# Binding a strand edge on a KTSC domain-containing protein

A β-strand poses two chemical problems at once: its backbone offers hydrogen bonds only to a precisely aligned partner, and its side chains set oily patches beside charged groups. Here a nanobody meets such a strand on a KTSC domain-containing protein from Sphingomonadales. None of these binders has been made or assayed, so all structures and binding outcomes are predictions.

Target sequence: MPQAGLTMLGENFVSSAIASGRYHLASCRMSLMFTSGRSFDFCHVPLRIWEGLCAAPSKGRYYNQFIRDKFNCR

Starting nanobody: DVQLVESGGGLVNPGGSLRLSCAASGRTVSDYTTGWFRQAPGKEREFVVAISPRGSTADAVSLEGRFTISRDNAKNTVYLQINSLRPEDTAVYYCASTPKKRILLVFTEGTMDYWGQGTLVTVSS

Here is the predicted structure of the unmutated complex.
């Protein structure tokens, strides 16, 4: 069996807003560390959202448009 | 033509930290996906962590984020930082690379094209 579900993806961002992120492939959970030093968890995040964040020219604008308030773990 | 040379292995106490280096020659590390694998005695070589040319990473979830990869393009070197060392981390650690430019969702021994000789890490029990 492929080990795709056993992999955590990571990115250090060049951004004034978001410093880094990690993405669990199997659970679709994402953790973002903001440049303020605070970290937030997100749930049910499709892989395409993670990939879009990694590719976005502005990580902060992408966050506000596609992530903020959309993937709460509640 | 491509050579990978690991260094930095040794004996460490549980809970300690260690940084391994993988010096590349013949090729530029910024053009290759580079990863670390490890092999404990009597076990198969297993994936630990990898970094792509763009700087994206993948790591084995079972290692609980204790293993961090980084790259220094000026020194043509990739590093593995190992924190919170445990006796079960005792293994020979291998650096490996592949010309594939994107992080793979699955890394196995067969996905890598070039291998170093390995460096032994022993964590005392």

Numbering is sequential along each chain, without an antibody numbering scheme. Target residues are labelled as such; all others belong to the binder.

At the start, Thr57 and Asp59 in CDR2 and Val61 in the framework pair backbones with target Gly10, Met8 and Leu6, respectively. Arg54 and Ser56 engage target Glu11, while Leu105 in CDR3 rests against target Leu25. Each variant is built from the current lead, initially this design, and compared with it. Mutations carry forward only when a variant takes the lead.

## CDR2 and the target's strand

Would dropping the variant with p.Asp59Leu and p.Val106Trp mean missing a better binder?

Result: Yes, keep it; it is predicted to bind better and becomes the current lead. Leu59 gives up aspartate's salt bridge to target Arg22 but retains the backbone pairing and packing with target Met8, a natural partner for an oily side chain. In CDR3, Trp106 lies against target Met1 and Gln3, where valine met target Gln3 and Ala4. Framework Glu64 also gains contact with target Met8 and a hydrogen bond to target His24. Neither mutation can take sole credit.

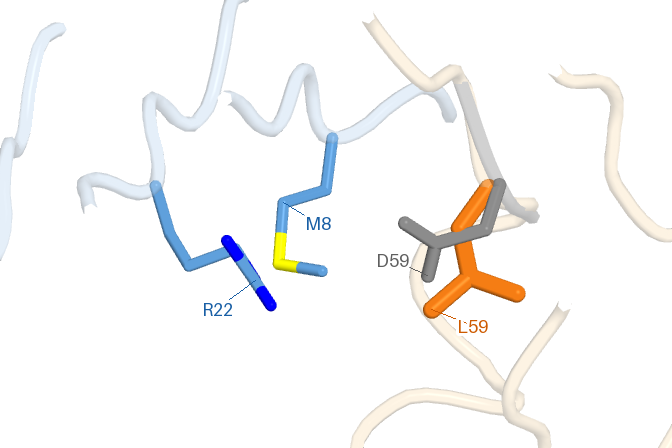
Close-up of p.Asp59Leu with target Met8 and Arg22, showing the old side chain in gray, the new one in orange and target residues in blue. These views use one predicted model apiece and draw its polar contacts as dashes; the text counts only contacts that most of the models share.

Were the binder to carry p.Ala58Leu and p.Ile103Trp, how would it fare?

Result: Likely far worse than the current lead. Ala58 only grazes target Thr7, Met8 and Leu9, and Ile103 in CDR3 grazes target Leu9. With both enlarged, no reliable complex emerges, so light contact may not mean spare room.

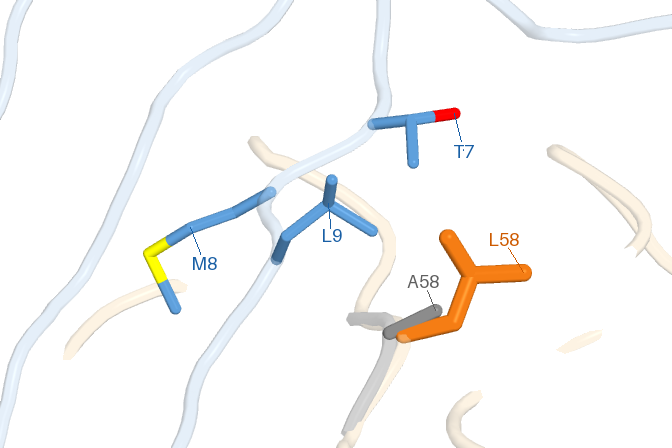
Close-up of p.Ala58Leu with target Thr7, Met8 and Leu9.

Do p.Ala58Gln and p.Leu105Arg together improve binding?

Result: No, predicted binding is much worse. In the current lead, Leu105 packs against target Leu25 and Leu47 and makes a backbone hydrogen bond with target Thr7. The variant's placement is uncertain, but arginine's charge and glutamine's amide plausibly suit this largely oily neighbourhood poorly.

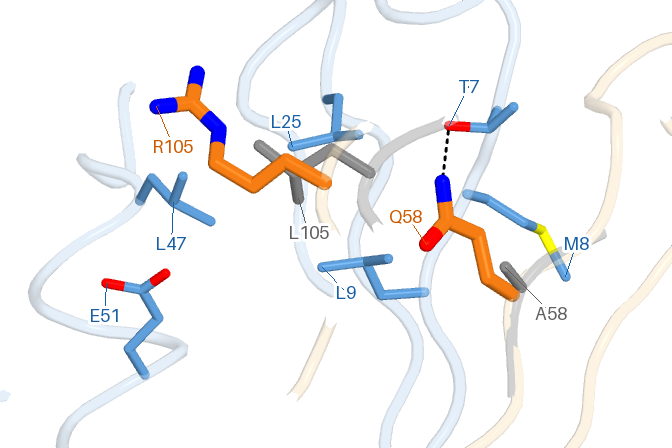
Close-up of p.Leu105Arg and p.Ala58Gln with target Thr7, Met8, Leu9, Leu25, Leu47 and Glu51.

Are p.Thr57Ala and p.Ala58Lys likely to strengthen binding?

Result: No, they are predicted to weaken it greatly. Thr57 holds target Gly10 through backbone pairing and a further hydrogen bond. Alanine lacks its hydroxyl and favors strands less, while lysine adds a long, charged neighbour. Either could explain why the model finds no dependable fit.

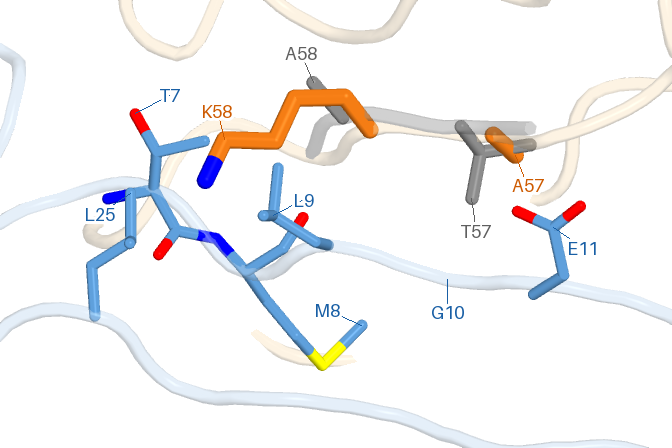
Close-up of p.Thr57Ala and p.Ala58Lys, laid onto the earlier design's pose, with target Thr7 through Glu11 and Leu25.

Do p.Ser56Gly and p.Leu105Lys help or harm binding?

Result: They harm it in the prediction. Glycine removes the hydroxyl that can hydrogen-bond to target Glu11, and lysine puts a charge where leucine meets target Leu25 and Leu47. With no trustworthy structure, the two costs cannot be separated.

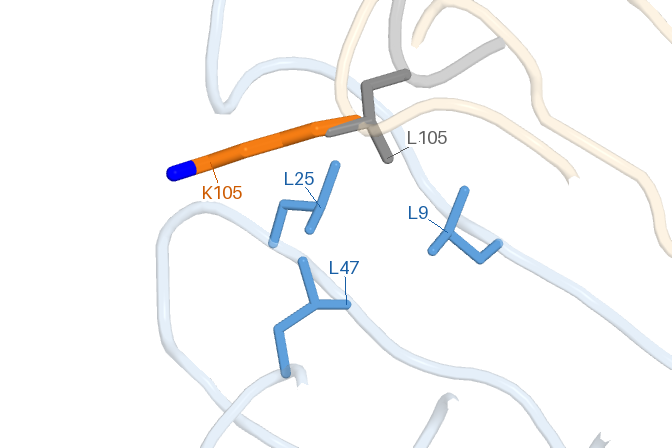
Close-up of p.Leu105Lys with target Leu9, Leu25 and Leu47.

How do p.Ser56Arg and p.Leu59His change affinity?

Result: They are predicted to lower it sharply. Arginine might seem a good replacement for serine beside target Glu11, yet no settled pose appears. Histidine is more polar than leucine and may be a poorer match for target Met8.

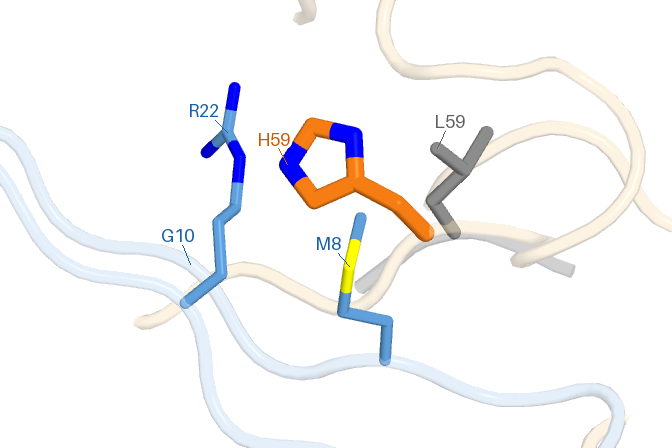
Close-up of p.Leu59His with target Met8, Gly10 and Arg22.

Would setting aside p.Ser56Asn with p.Ala58Arg mean overlooking a better binder?

Result: No, predicted binding is about the same, and the current lead stays. The nanobody docks differently, however. Asn56 trades serine's bond to target Glu11 for packing on target Phe13 and a hydrogen bond to the backbone of target Val14. Arg58 forms a salt bridge with target Glu11, which does not show that it would fit the original pose.

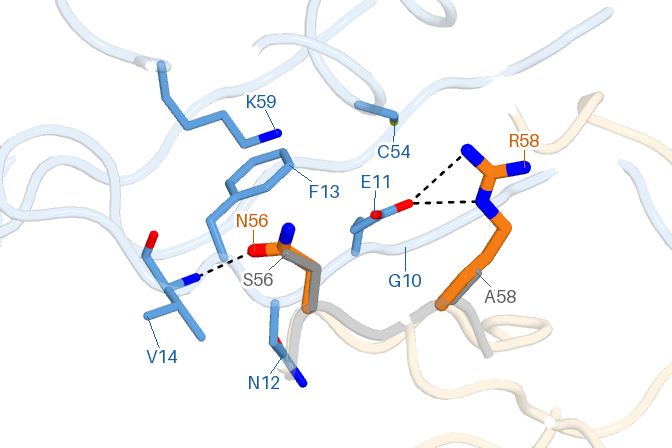
Close-up of p.Ser56Asn and p.Ala58Arg, with the old binder laid onto the new pose, near target Glu11, Phe13 and Val14.

## CDR3 and its CDR2 neighbours

How would a binder carrying p.Lys100Thr and p.Trp106Thr fare?

Result: Likely on par with the current lead, which is retained. Neither lysine nor threonine at position 100 keeps steady contact with the target. Thr106 merely brushes target Gln3 and Ala4, giving up tryptophan's packing on target Met1 and Gln3. That packing therefore seems dispensable, and Leu59 looks the likelier source of the earlier gain.

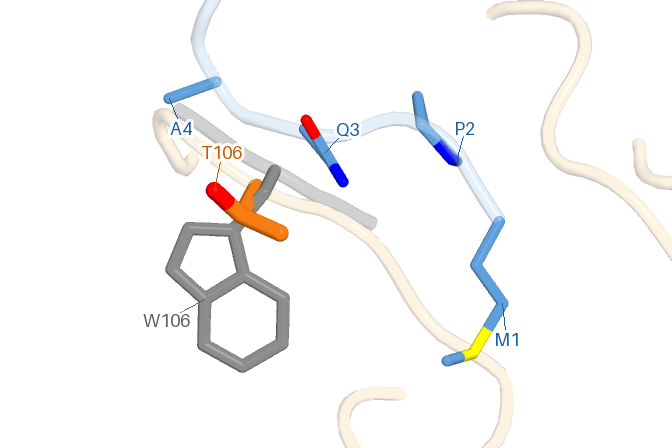
Close-up of p.Trp106Thr with target Met1, Pro2, Gln3 and Ala4.

Do p.Ala58Thr, p.Leu104Val and p.Leu105Ile improve binding?

Result: No, they make predicted binding far worse and leave the pose unresolved. All three new residues branch at the β-carbon, adding bulk near the backbone. That may disturb the light contacts of Ala58 and Leu104 with target Leu9, or the fit of position 105 against target Leu25 and Leu47.

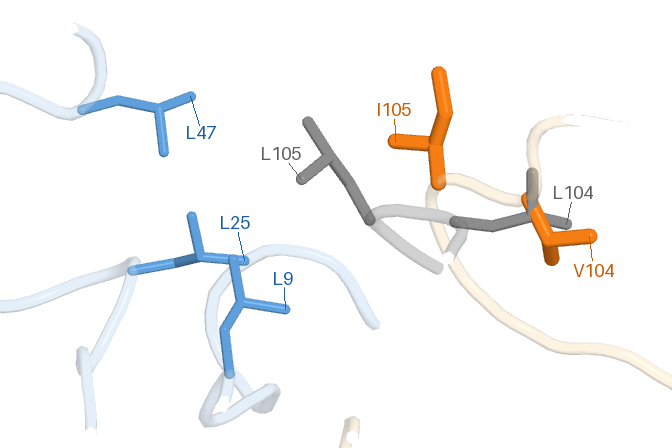
Close-up of p.Leu105Ile and p.Leu104Val, laid onto the earlier design's pose, with target Leu9, Leu25 and Leu47.

Is combining p.Ala58Leu with p.Leu59Lys likely to strengthen binding?

Result: No, a large loss is predicted. Both mutations fall in the segment paired with target Met8, and the variant has no convincing placement. Leu58 may crowd the strand, while Lys59 could be repelled by target Arg22, the original aspartate's partner.

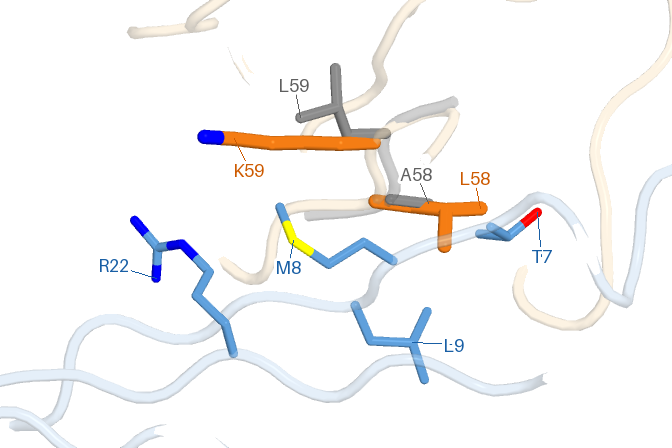
Close-up of p.Leu59Lys and p.Ala58Leu, laid onto the earlier design's pose, with target Thr7, Met8, Leu9 and Arg22.

Taken together, do p.Ile103Met, p.Leu105Arg and p.Thr108Gln help or harm?

Result: They harm predicted binding. Ile103 and Thr108 only skim target Leu9 and Gln3, respectively, whereas Leu105 packs against two target leucines. Charge at position 105 is again the natural suspect, though the docking is too uncertain to confirm it.

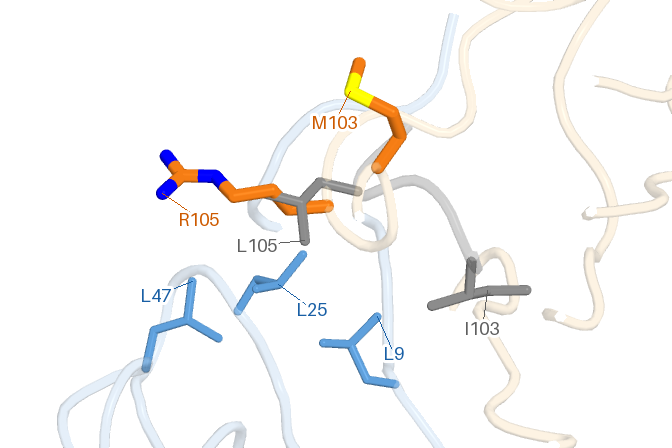
Close-up of p.Leu105Arg and p.Ile103Met with target Leu9, Leu25 and Leu47.

What do p.Ile103Tyr and p.Leu104Phe do to affinity?

Result: They probably lower it, according to the model. Both original side chains lightly touch target Leu9. Aromatic rings could in principle cover more of it, but no well-defined complex forms, perhaps because two rigid rings fit this loop poorly.

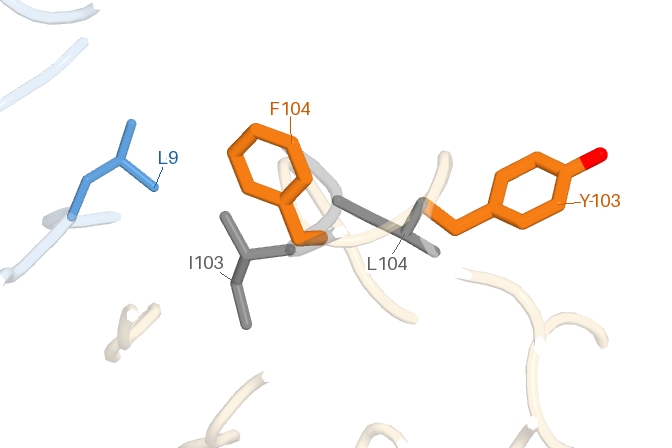
Close-up of p.Ile103Tyr and p.Leu104Phe, laid onto the earlier design's pose, with target Leu9.

## The loops along and around the strand

Would leaving out p.Arg54Val with p.Phe107Asn mean missing a better binder?

Result: No, drop it; predicted binding declines. In the current lead, Arg54 hydrogen-bonds to the backbone of target Cys54 but sits near the like charge of target Lys59. Valine removes both the possible repulsion and the bonding group, while asparagine replaces a CDR3 ring that grazes target Gln3. The resulting pose is unreliable, leaving the cause open.

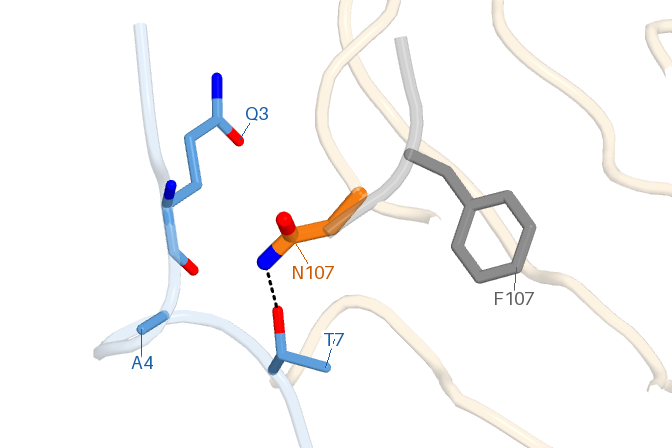
Close-up of p.Phe107Asn with target Gln3, Ala4 and Thr7.

Were the binder to carry p.Ala58Ile and p.Leu104Tyr, how would it compare?

Result: Likely worse than the current lead. Both mutations enlarge side chains that just reach target Leu9, and the model cannot place the variant with confidence. No larger residue tried at position 58 yields a dependable version of the original pose, which suggests limited space.

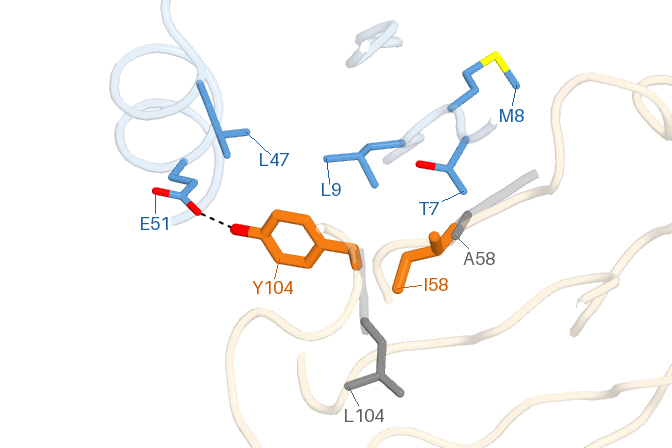
Close-up of p.Leu104Tyr and p.Ala58Ile with target Thr7, Met8, Leu9, Leu47 and Glu51.

Does pairing p.Leu59Val with p.Leu105Val improve binding?

Result: No, computed binding is far worse, with no clear docking arrangement. Valine is oily but one carbon shorter than leucine, so it may fall short of target Met8 from position 59, or of target Leu25 and Leu47 from position 105. Shape appears to matter alongside hydrophobicity.

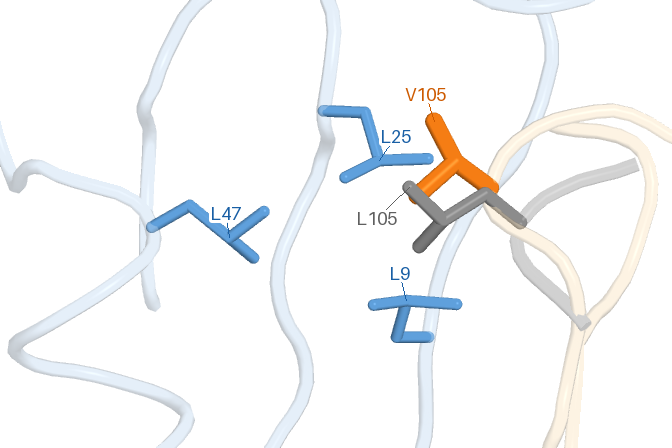
Close-up of p.Leu105Val with target Leu9, Leu25 and Leu47.

Are p.Pro53Gly and p.Thr57Tyr likely to strengthen binding?

Result: Yes, a large gain is predicted, and both carry forward in the new lead. Tyr57 loses threonine's extra hydrogen bond to target Gly10 but keeps the backbone pairing and now packs across target Met8, Gly10 and Glu11. Glycine's lack of a side chain plausibly leaves the target strand open to a flat ring. Position 53 has no steady target contact before or after, though replacing proline could let CDR2 adjust, so the credit stays with the pair. Trp106 loses contact with target Met1.

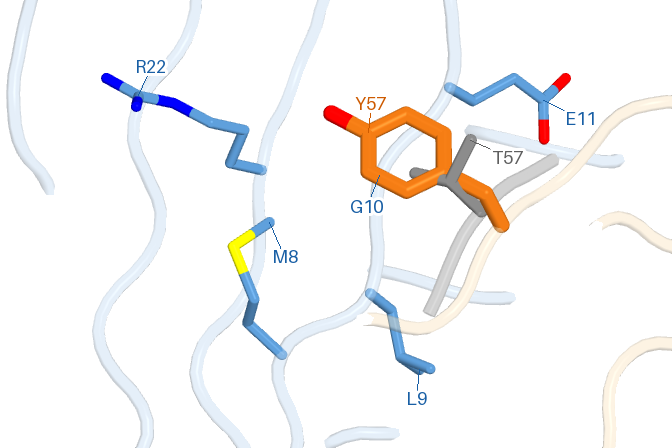
Close-up of p.Thr57Tyr with target Met8, Leu9, Gly10, Glu11 and Arg22.

Do p.Val29Phe and p.Leu104Lys help or harm binding?

Result: They harm it, as modelled. Position 29 in CDR1 has no lasting target contact as either residue, and Lys104 loses leucine's faint touch on target Leu9. Such a small change in contacts does not readily explain the decline.

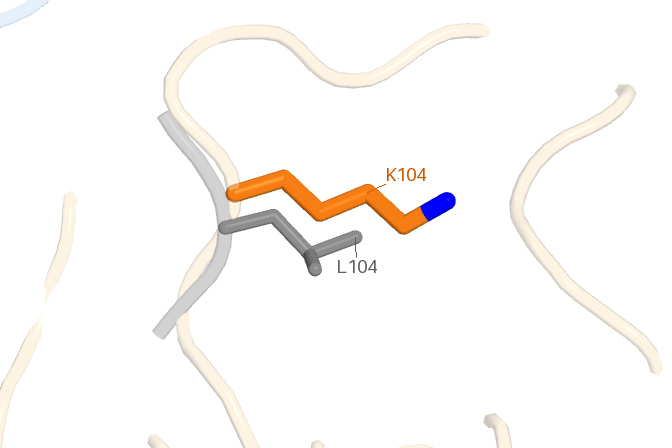
Close-up of p.Leu104Lys, with no target residue close enough to be drawn.

How do p.Val29Phe, p.Thr34Ile and p.Ser56Tyr change affinity?

Result: They are predicted to raise it, and this variant takes the lead. Where serine hydrogen-bonds to target Glu11, Tyr56 packs against target Leu9, Glu11, Trp50 and Cys54 and hydrogen-bonds to target Trp50. A ring with a polar tip suits this mixed surface between strand and helix. Arg54 regains its salt bridge with target Glu11, while Leu105 loses contact with target Leu47. Phe29 and Ile34 in CDR1 make no steady target contact, so Tyr56 is the likeliest contributor, although it is never tested alone.

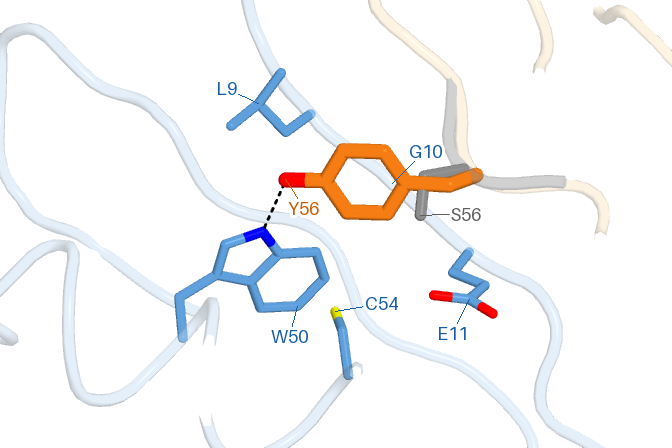
Close-up of p.Ser56Tyr with target Leu9, Gly10, Glu11, Trp50 and Cys54.

## What this target wants

That last variant is the best overall, with a confidently modelled interface and much better predicted binding than the start. It carries p.Val29Phe, p.Thr34Ile, p.Pro53Gly, p.Ser56Tyr, p.Thr57Tyr, p.Asp59Leu and p.Val106Trp.

Final nanobody: DVQLVESGGGLVNPGGSLRLSCAASGRTFSDYTIGWFRQAPGKEREFVVAISGRGYYALAVSLEGRFTISRDNAKNTVYLQINSLRPEDTAVYYCASTPKKRILLWFTEGTMDYWGQGTLVTVSS

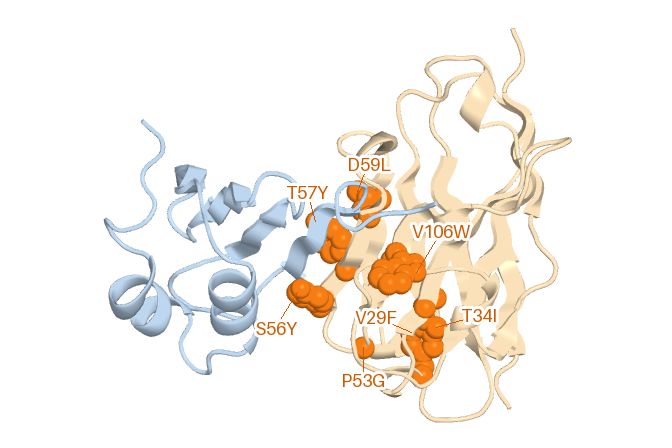
The whole final complex, with the target in pale blue, the binder in pale orange and side chains that differ from the start as orange spheres.

The predictions favor a binder that pairs its backbone at positions 57, 59 and 61 with target Gly10, Met8 and Leu6, then covers that strand with well-fitting side chains. They favor tyrosine at 57 over the strand, tyrosine at 56 reaching target Trp50 and Cys54, and Leu59 and Val61 against target Met8. Leu105 supplies an oily contact with target Leu25. Charged residues serve at the margins, with Arg54 meeting target Glu11 and Glu64 meeting target Arg22 and His24. Position 106 appears to matter little.

Because every variant combines mutations, the cautions are inferences. The predictions favor keeping Ala58 small in this pose and leaving Ile103 and Leu104 aliphatic and unchanged. They weigh against positive charge at positions 59 and 105, and against swapping those leucines for β-branched residues, however conservative the exchange looks.